Interviewer: What chemical problem does this site pose for a binder?

Designer: The target, a DUF6527 family protein from Flavobacteriaceae, presents strands bearing greasy and aromatic side chains, flanked by acidic loops. A nanobody has to cover the former while leaving the latter with water or polar partners. All structures and outcomes here are a model's predictions, plausible but never measured.

Interviewer: The target sequence is: MRALRNIIQNISTHFPWNRYTFRYVEDIPEYPARRILYIVGSIKSSWLLFFKCPCGCDKVIHLNLMEDESPRWSYTMIRNRVNIAPSIHRLKGCKSHFWIKKGRIIWCFH

The starting nanobody is: EVQLVESGGGVVQPGGSLRLSCVASRIISGIGSFAWYRQTPGNQRDWLATIYVYDAINYADSVKGRFTVSRDNAKNTVYLQMNSLRPEDTALYYCRDGEYKYWGQGTLVTVSS

This is the structural model for those sequences.
Amino acid sequence: MRALRNIIQNISTHFPWNRYTFRYVEDIPEYPARRILYIVGSIKSSWLLFFKCPCGCDKVIHLNLMEDESPRWSYTMIRNRVNIAPSIHRLKGCKSHFWIKKGRIIWCFH
Amino acid sequence: EVQLVESGGGVVQPGGSLRLSCVASRIISGIGSFAWYRQTPGNQRDWLATIYVYDAINYADSVKGRFTVSRDNAKNTVYLQMNSLRPEDTALYYCRDGEYKYWGQGTLVTVSS
């Protein structure tokens, strides 16, 4: 059943409703919504990416954007879709490993 | 506008400990991220640690294992516990709240015998 699972997961990652939308916010939201990538700060001066883990574990992910702190991520916007680099690899909890490209989750399997 | 007040600095001998506090003047639901920095004369501020709302913490390699960040959201306060202090830890210590561009006056830590 591995092939069916892979087909189902591949379908879900390519449908529009599986995309992360984004929202610019000044502060980290108290009750973050699923499938929204929060870009914290201002458009010209963002310092944090914040979102719920795509695995469904309900945990939140903080990605630092500031160059003088580590580890550090960056994002680009292409046709209003977010790309994040490098990949995100949680070392605890669900241990999810993925890329965000064009607002979609691209899973890294180990 | 958010104002940050650092305190707890002082003079200590090598190997000693200090606990710094950073109090934010504005209470914000779901207090944002806070970072600790330090600065010596003639140098840029060095990042030490960042604590996020859900208790994720990142440390600079230079202080990992010696410094610990914690927070008390009820008091709008972030702490920096500094152990095994060395003369090279002598600096002005600052906290920062996200990217609000507000730094306090800092609190001076001097490590000397």
């Amino acid at each position: 059943m591995r092939a069916l699972r892979n087909i189902i997961q591949n379908i879900s990652t390519h449908f529009p409703w599986n995309r992360y939308t984004f929202r610019y916010v000044e502060d980290i939201p108290e009750y973050p919504a699923r499938r929204i990538l929060y870009i914290v700060g201002s458009i010209k001066s963002s310092w944090l990416l914040f979102f719920k883990c795509p695995c469904g574990c309900d945990k939140v992910i903080h990605l630092n954007l500031m160059e003088d702190e580590s580890p550090r991520w960056s994002y680009t916007m292409i046709r209003n879709r977010v790309n994040i680099a490098p990949s995100i690899h949680r070392l605890k909890g669900c241990k999810s490993h993925f890329w965000i490209k064009k607002g979609r989750i691209i899973w890294c399997f180990h | 506008e958010v104002q940050l007040v650092e305190s707890g600095g002082g003079v200590v001998q090598p190997g000693g400990s200090l606990r710094l506090s950073c109090v934010a003047s504005r209470i914000i639901s779901g207090i944002g991220s806070f970072a600790w920095y330090r600065q010596t004369p003639g140098n840029q501020r060095d990042w030490l640690a960042t604590i996020y709302v859900y208790d994720a913490i990142n440390y600079a390699d230079s202080v990992k294992g010696r410094f610990t960040v914690s927070r008390d959201n009820a008091k709008n306060t972030v702490y920096l516990q500094m152990n095994s202090l060395r003369p090279e830890d002598t600096a002005l210590y600052y906290c920062r709240d996200g990217e609000y561009k507000y730094w306090g006056q800092g609190t001076l830590v001097t490590v000397s015998s």

Numbering runs sequentially along each chain, not by an antibody scheme, and substitutions are always in the binder. What does the first trial, G32Y in CDR1, do?

Designer: The glycine has no steady target contact, and with tyrosine predicted binding is essentially unchanged. The ring lies against target D27, I28 and W47 and hydrogen-bonds to D27, but binder V53 loses target I28. Gains and losses probably cancel, and the starting sequence remains the working design.

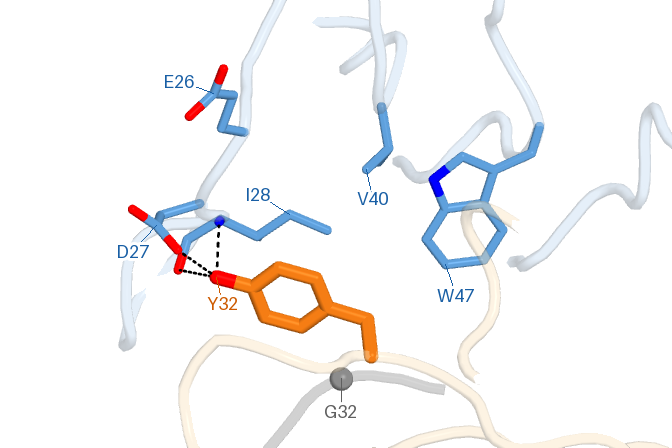
G32Y near target D27, I28 and W47, with the old side chain gray, the new one orange and target residues blue. Dashes in these pictures mark polar contacts in a single prediction; the discussion ignores those that don't recur across predictions.

Interviewer: What about T50Y in CDR2?

Designer: The threonine hydrogen-bonds to target E69. Replacing it sends computed binding far down. The model cannot place this variant reliably, so I can only infer that tyrosine is too bulky to serve as that partner.

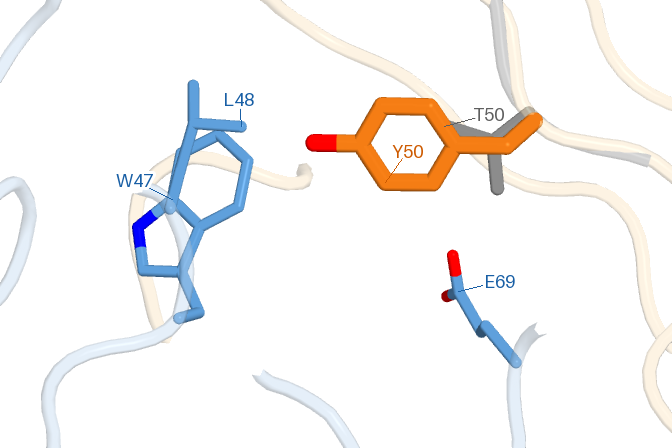
T50Y, laid onto the earlier pose, near target W47, L48 and E69.

Interviewer: And E99G in CDR3?

Designer: The glutamate touches target S45 and W47, hydrogen-bonding to the serine. Predicted binding is improved, so E99G enters the working design. Glycine only grazes target W47, and binder R96 trades its salt bridge with target E69 for one with D68. Shedding a negative charge near an acidic site may help, as may a more flexible loop.

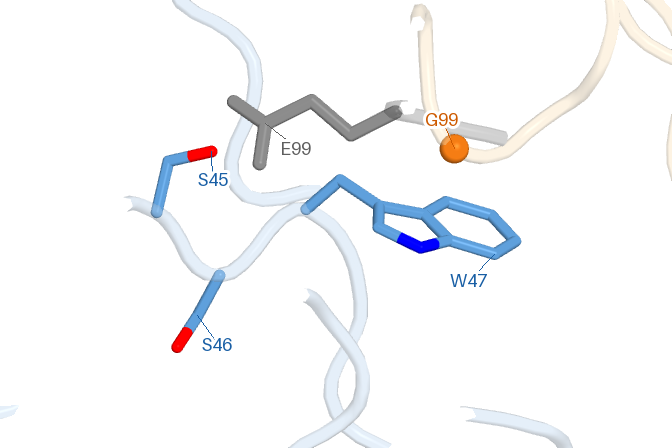
E99G beside target S45, S46 and W47.

Interviewer: How does Y52S in CDR2 fare?

Designer: The tyrosine rests on target W47, L48 and H62. The serine variant underperforms badly in silico and has no dependable pose. Losing the ring presumably leaves that patch uncovered.

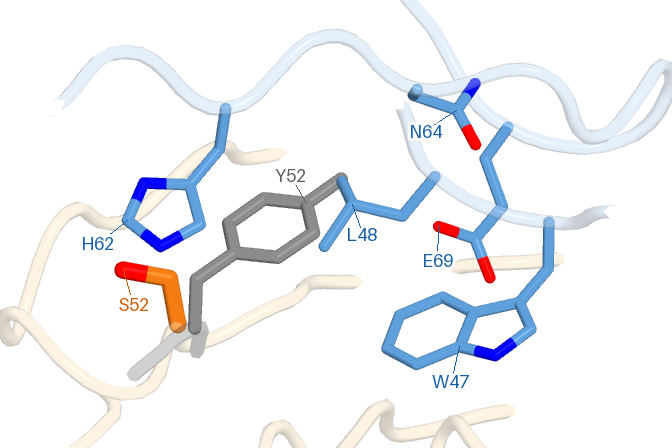
Y52S, laid onto the earlier pose, near target W47, L48 and H62.

Interviewer: What happens with A56W, in the same loop?

Designer: Alanine just brushes target H62, and the variant is expected to be a weaker binder. Tryptophan makes no more contact than alanine, so its bulk apparently finds nothing to fill.

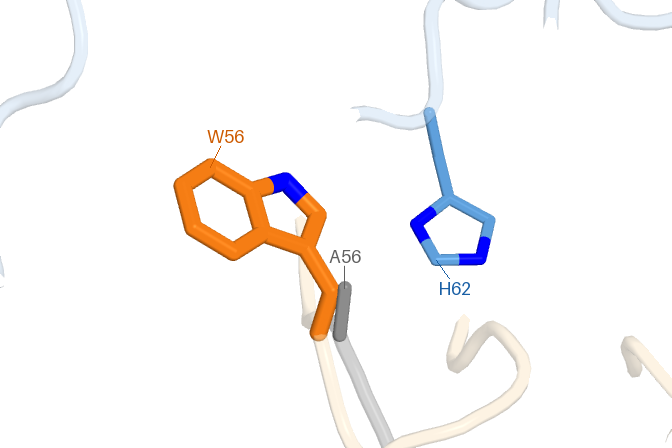
A56W beside target H62.

Interviewer: And Y54H, also in CDR2?

Designer: This tyrosine covers target F50, V60 and H62. Predicted binding is reduced. Histidine keeps only V60, and the pose shifts; the smaller, more polar ring probably cannot span the patch.

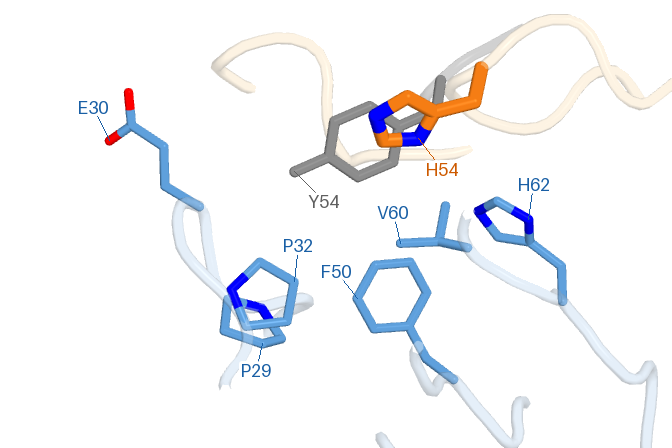
Y54H near target F50, V60 and H62.

Interviewer: What does S33A do in CDR1?

Designer: Serine sits against target W47. Computed binding goes up, and the working design takes S33A. Alanine keeps that contact, while binder G30 gains a backbone-to-backbone hydrogen bond with target I28. A methyl group likely suits the tryptophan better than a hydroxyl does.

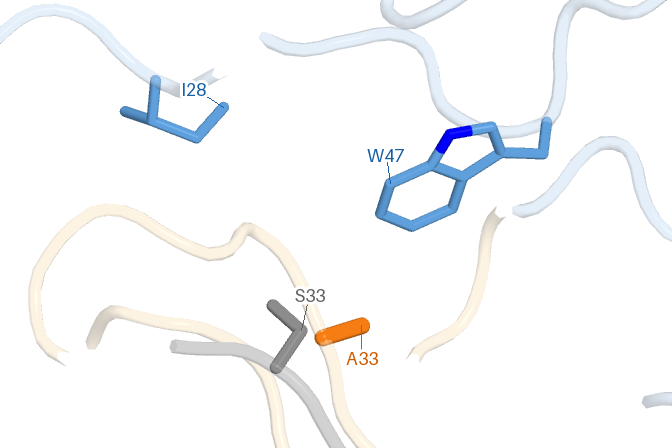
S33A near target I28 and W47.

Interviewer: What does G32Y do on this background?

Designer: Glycine now lightly touches target I28, W47 and L48. The variant underperforms the working design in silico. Tyrosine contacts I28, but the target residue loses both its backbone bond to binder G30 and its contact with binder V53. The ring seems to displace its neighbours.

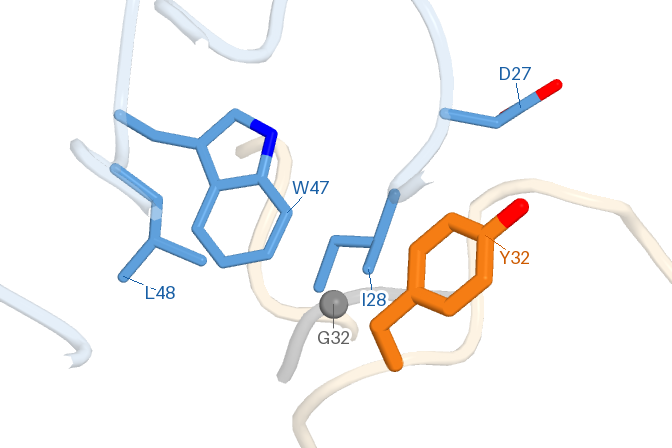
G32Y near target D27, I28, W47 and L48.

Interviewer: How about Y52I?

Designer: Here the tyrosine lies on target L48 and H62. Predicted binding is sharply reduced. Isoleucine keeps H62 but not L48, which suggests that hydrophobicity is not enough without the ring's shape and reach.

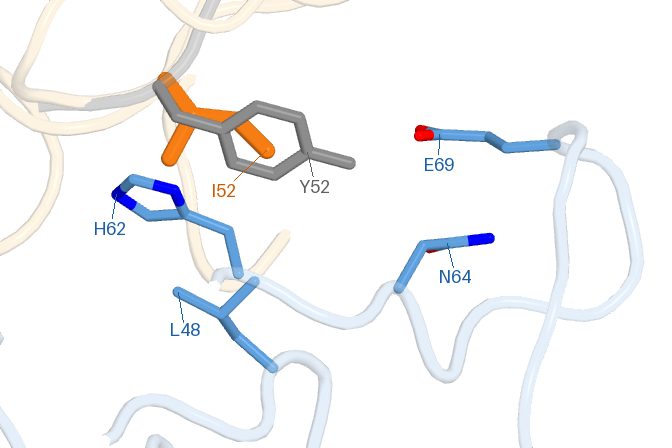
Y52I near target L48, H62 and N64.

Interviewer: And G30R in CDR1?

Designer: The glycine's backbone hydrogen-bonds to that of target I28. The arginine variant outperforms the working design in silico and replaces it. It keeps that bond and adds another to the same residue's backbone, while binder Y54 gains contact with target P32 and a backbone hydrogen bond to target H62. Positive charge may also suit this acidic loop, though no salt bridge appears.

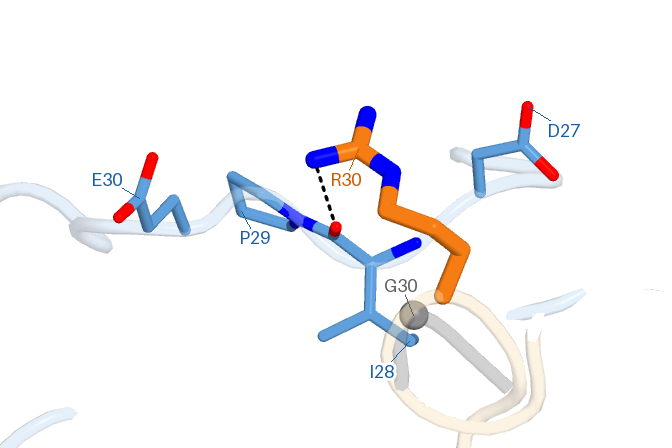
G30R beside target D27, I28, P29 and E30.

Interviewer: With that arginine present, what does G32Y do?

Designer: Glycine still only skims target I28, W47 and L48. This time the variant is expected to be a much weaker binder. Tyrosine contacts I28 and W47, but binder V53 again loses target I28, and binder Y54 loses a hydrogen bond to the backbone of target P29. As the surrounding fit improves, the ring seems to have more to disrupt.

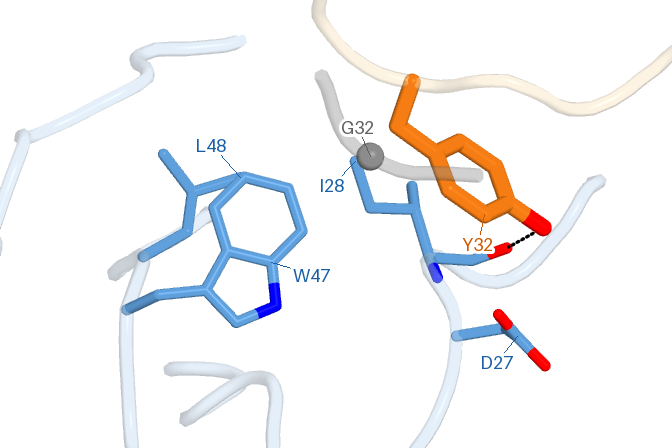
G32Y among target D27, I28, W47 and L48.

Interviewer: What about Y52W?

Designer: Tyrosine, as before, covers target L48 and H62. Computed binding goes down steeply. Tryptophan keeps both and reaches target N64, yet binder Y54 loses its hold on target I28 and P29. The larger ring probably pushes its neighbour out of place. With serine and isoleucine also faring poorly, this position appears to need tyrosine's particular shape.

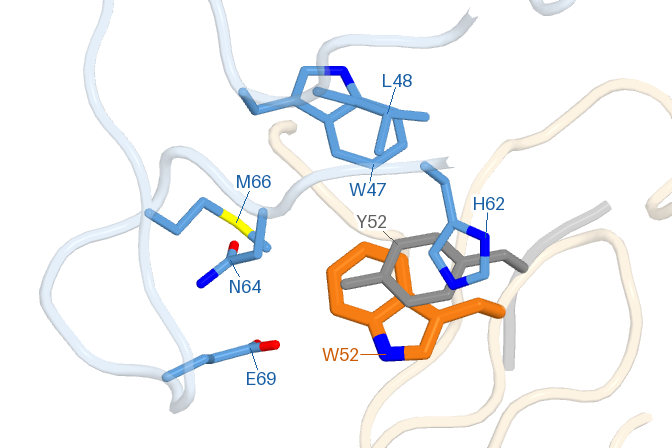
Y52W near target L48, H62 and N64.

Interviewer: And G98D in CDR3?

Designer: Glycine has only glancing contact with target W47. Predicted binding stays about level, and the working design keeps glycine. Aspartate presses against target W47 and M66 but sits near the like charge of E69, and binder Y54 loses some contacts. Those costs may offset the added packing.

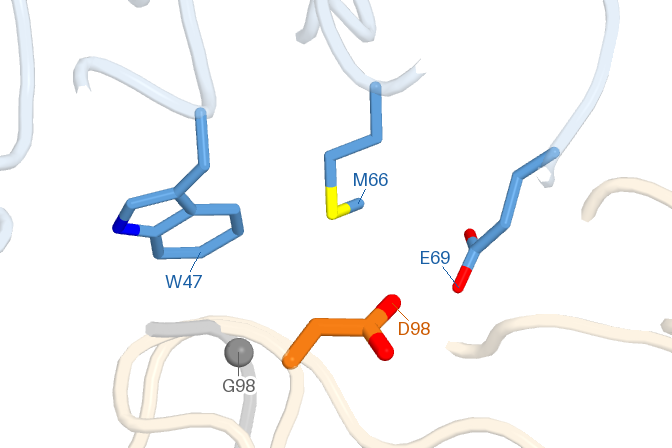
G98D near target W47, M66 and E69.

Interviewer: What does A56D do?

Designer: Alanine by now rests against target H62. The variant is expected to be a stronger binder, so A56D is carried forward. Aspartate keeps the contact and adds a hydrogen bond to the histidine. A short polar partner apparently offers what tryptophan's bulk does not.

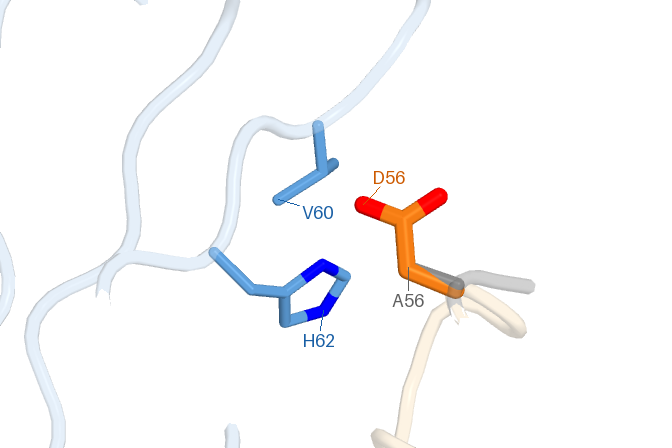
A56D beside target V60 and H62.

Interviewer: How does Y54S fare?

Designer: The tyrosine now touches target I28, P32, F50, V60 and H62, and hydrogen-bonds with P29 and H62. Predicted binding is reduced. Serine makes just a hydrogen bond to H62, and new contacts elsewhere do not compensate. As with histidine, lost nonpolar coverage is the likely cause.

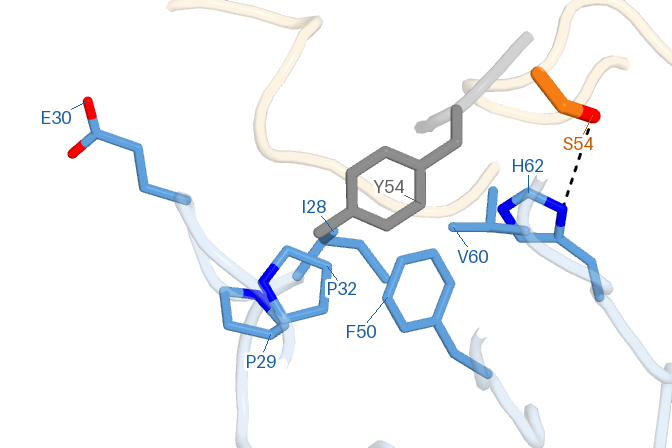
Y54S near target I28, P32, F50, V60 and H62.

Interviewer: And A33N?

Designer: Alanine lies against target W47. With asparagine, computed binding goes down. It hardly engages target W47 or L48, and binder Y54 and D56 each lose an interaction with target H62. Like serine, it probably makes a poorer neighbour for the tryptophan than a small nonpolar group.

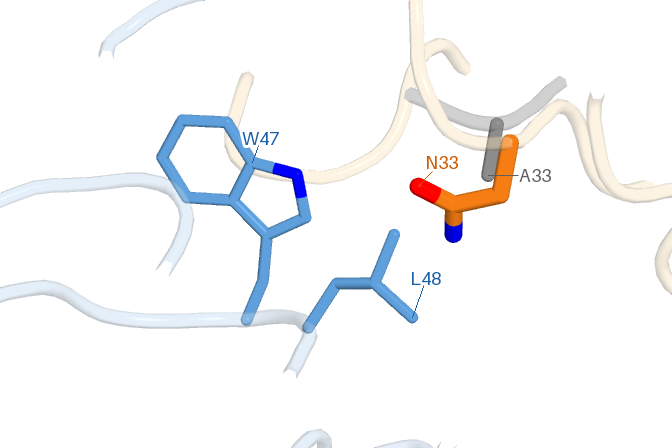
A33N beside target W47 and L48.

Interviewer: What about G98Y?

Designer: Glycine grazes target W47 and M66. The variant underperforms in silico. Tyrosine contacts both and hydrogen-bonds to target E69, but binder Y54 lets go of target I28, P29 and P32. As with aspartate, filling this position seems to cost contacts across the interface, here more than it gains.

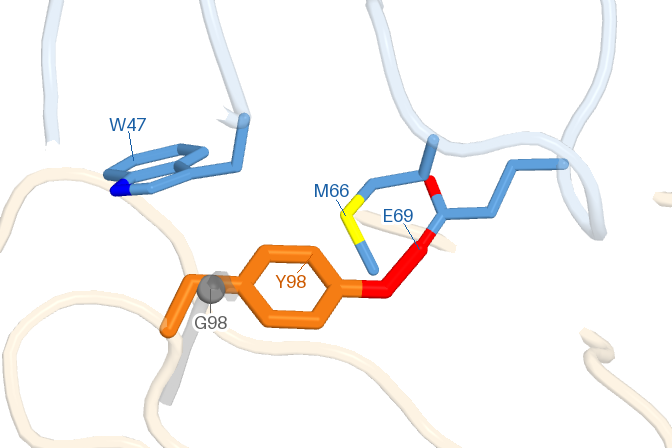
G98Y near target W47, M66 and E69.

Interviewer: Which design comes out best?

Designer: The one carrying G30R/S33A/A56D/E99G. Its predicted binding is greatly improved over the start, and the model is confident of its interface.

Its sequence is: EVQLVESGGGVVQPGGSLRLSCVASRIISRIGAFAWYRQTPGNQRDWLATIYVYDDINYADSVKGRFTVSRDNAKNTVYLQMNSLRPEDTALYYCRDGGYKYWGQGTLVTVSS

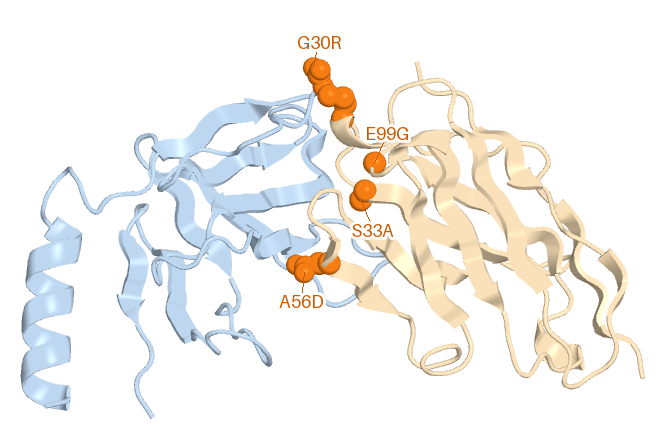
The final complex, with the target pale blue, the binder pale orange and side chains that differ from the start as orange spheres.

Interviewer: So what does this target want from a binder?

Designer: The predictions favor two CDR2 tyrosines carrying the interface: binder Y52 over target L48 and H62, and binder Y54 spanning target I28, P32, F50, V60 and H62. Around them, they favor alanine at binder position 33 against target W47, aspartate at 56 for target H62, and arginine at 30 along the backbone of target I28. Target D68 and E69 are met by binder Y37, T50 and R96, though only T50 is tested.

The predictions argue against replacing either tyrosine, putting polar groups at binder position 33, or adding large rings at 32, 50, 56 or 98, and they prefer glycine to glutamate at 99. They favor additions that preserve the existing fit, since new contacts often come at the expense of those made by binder V53 and Y54.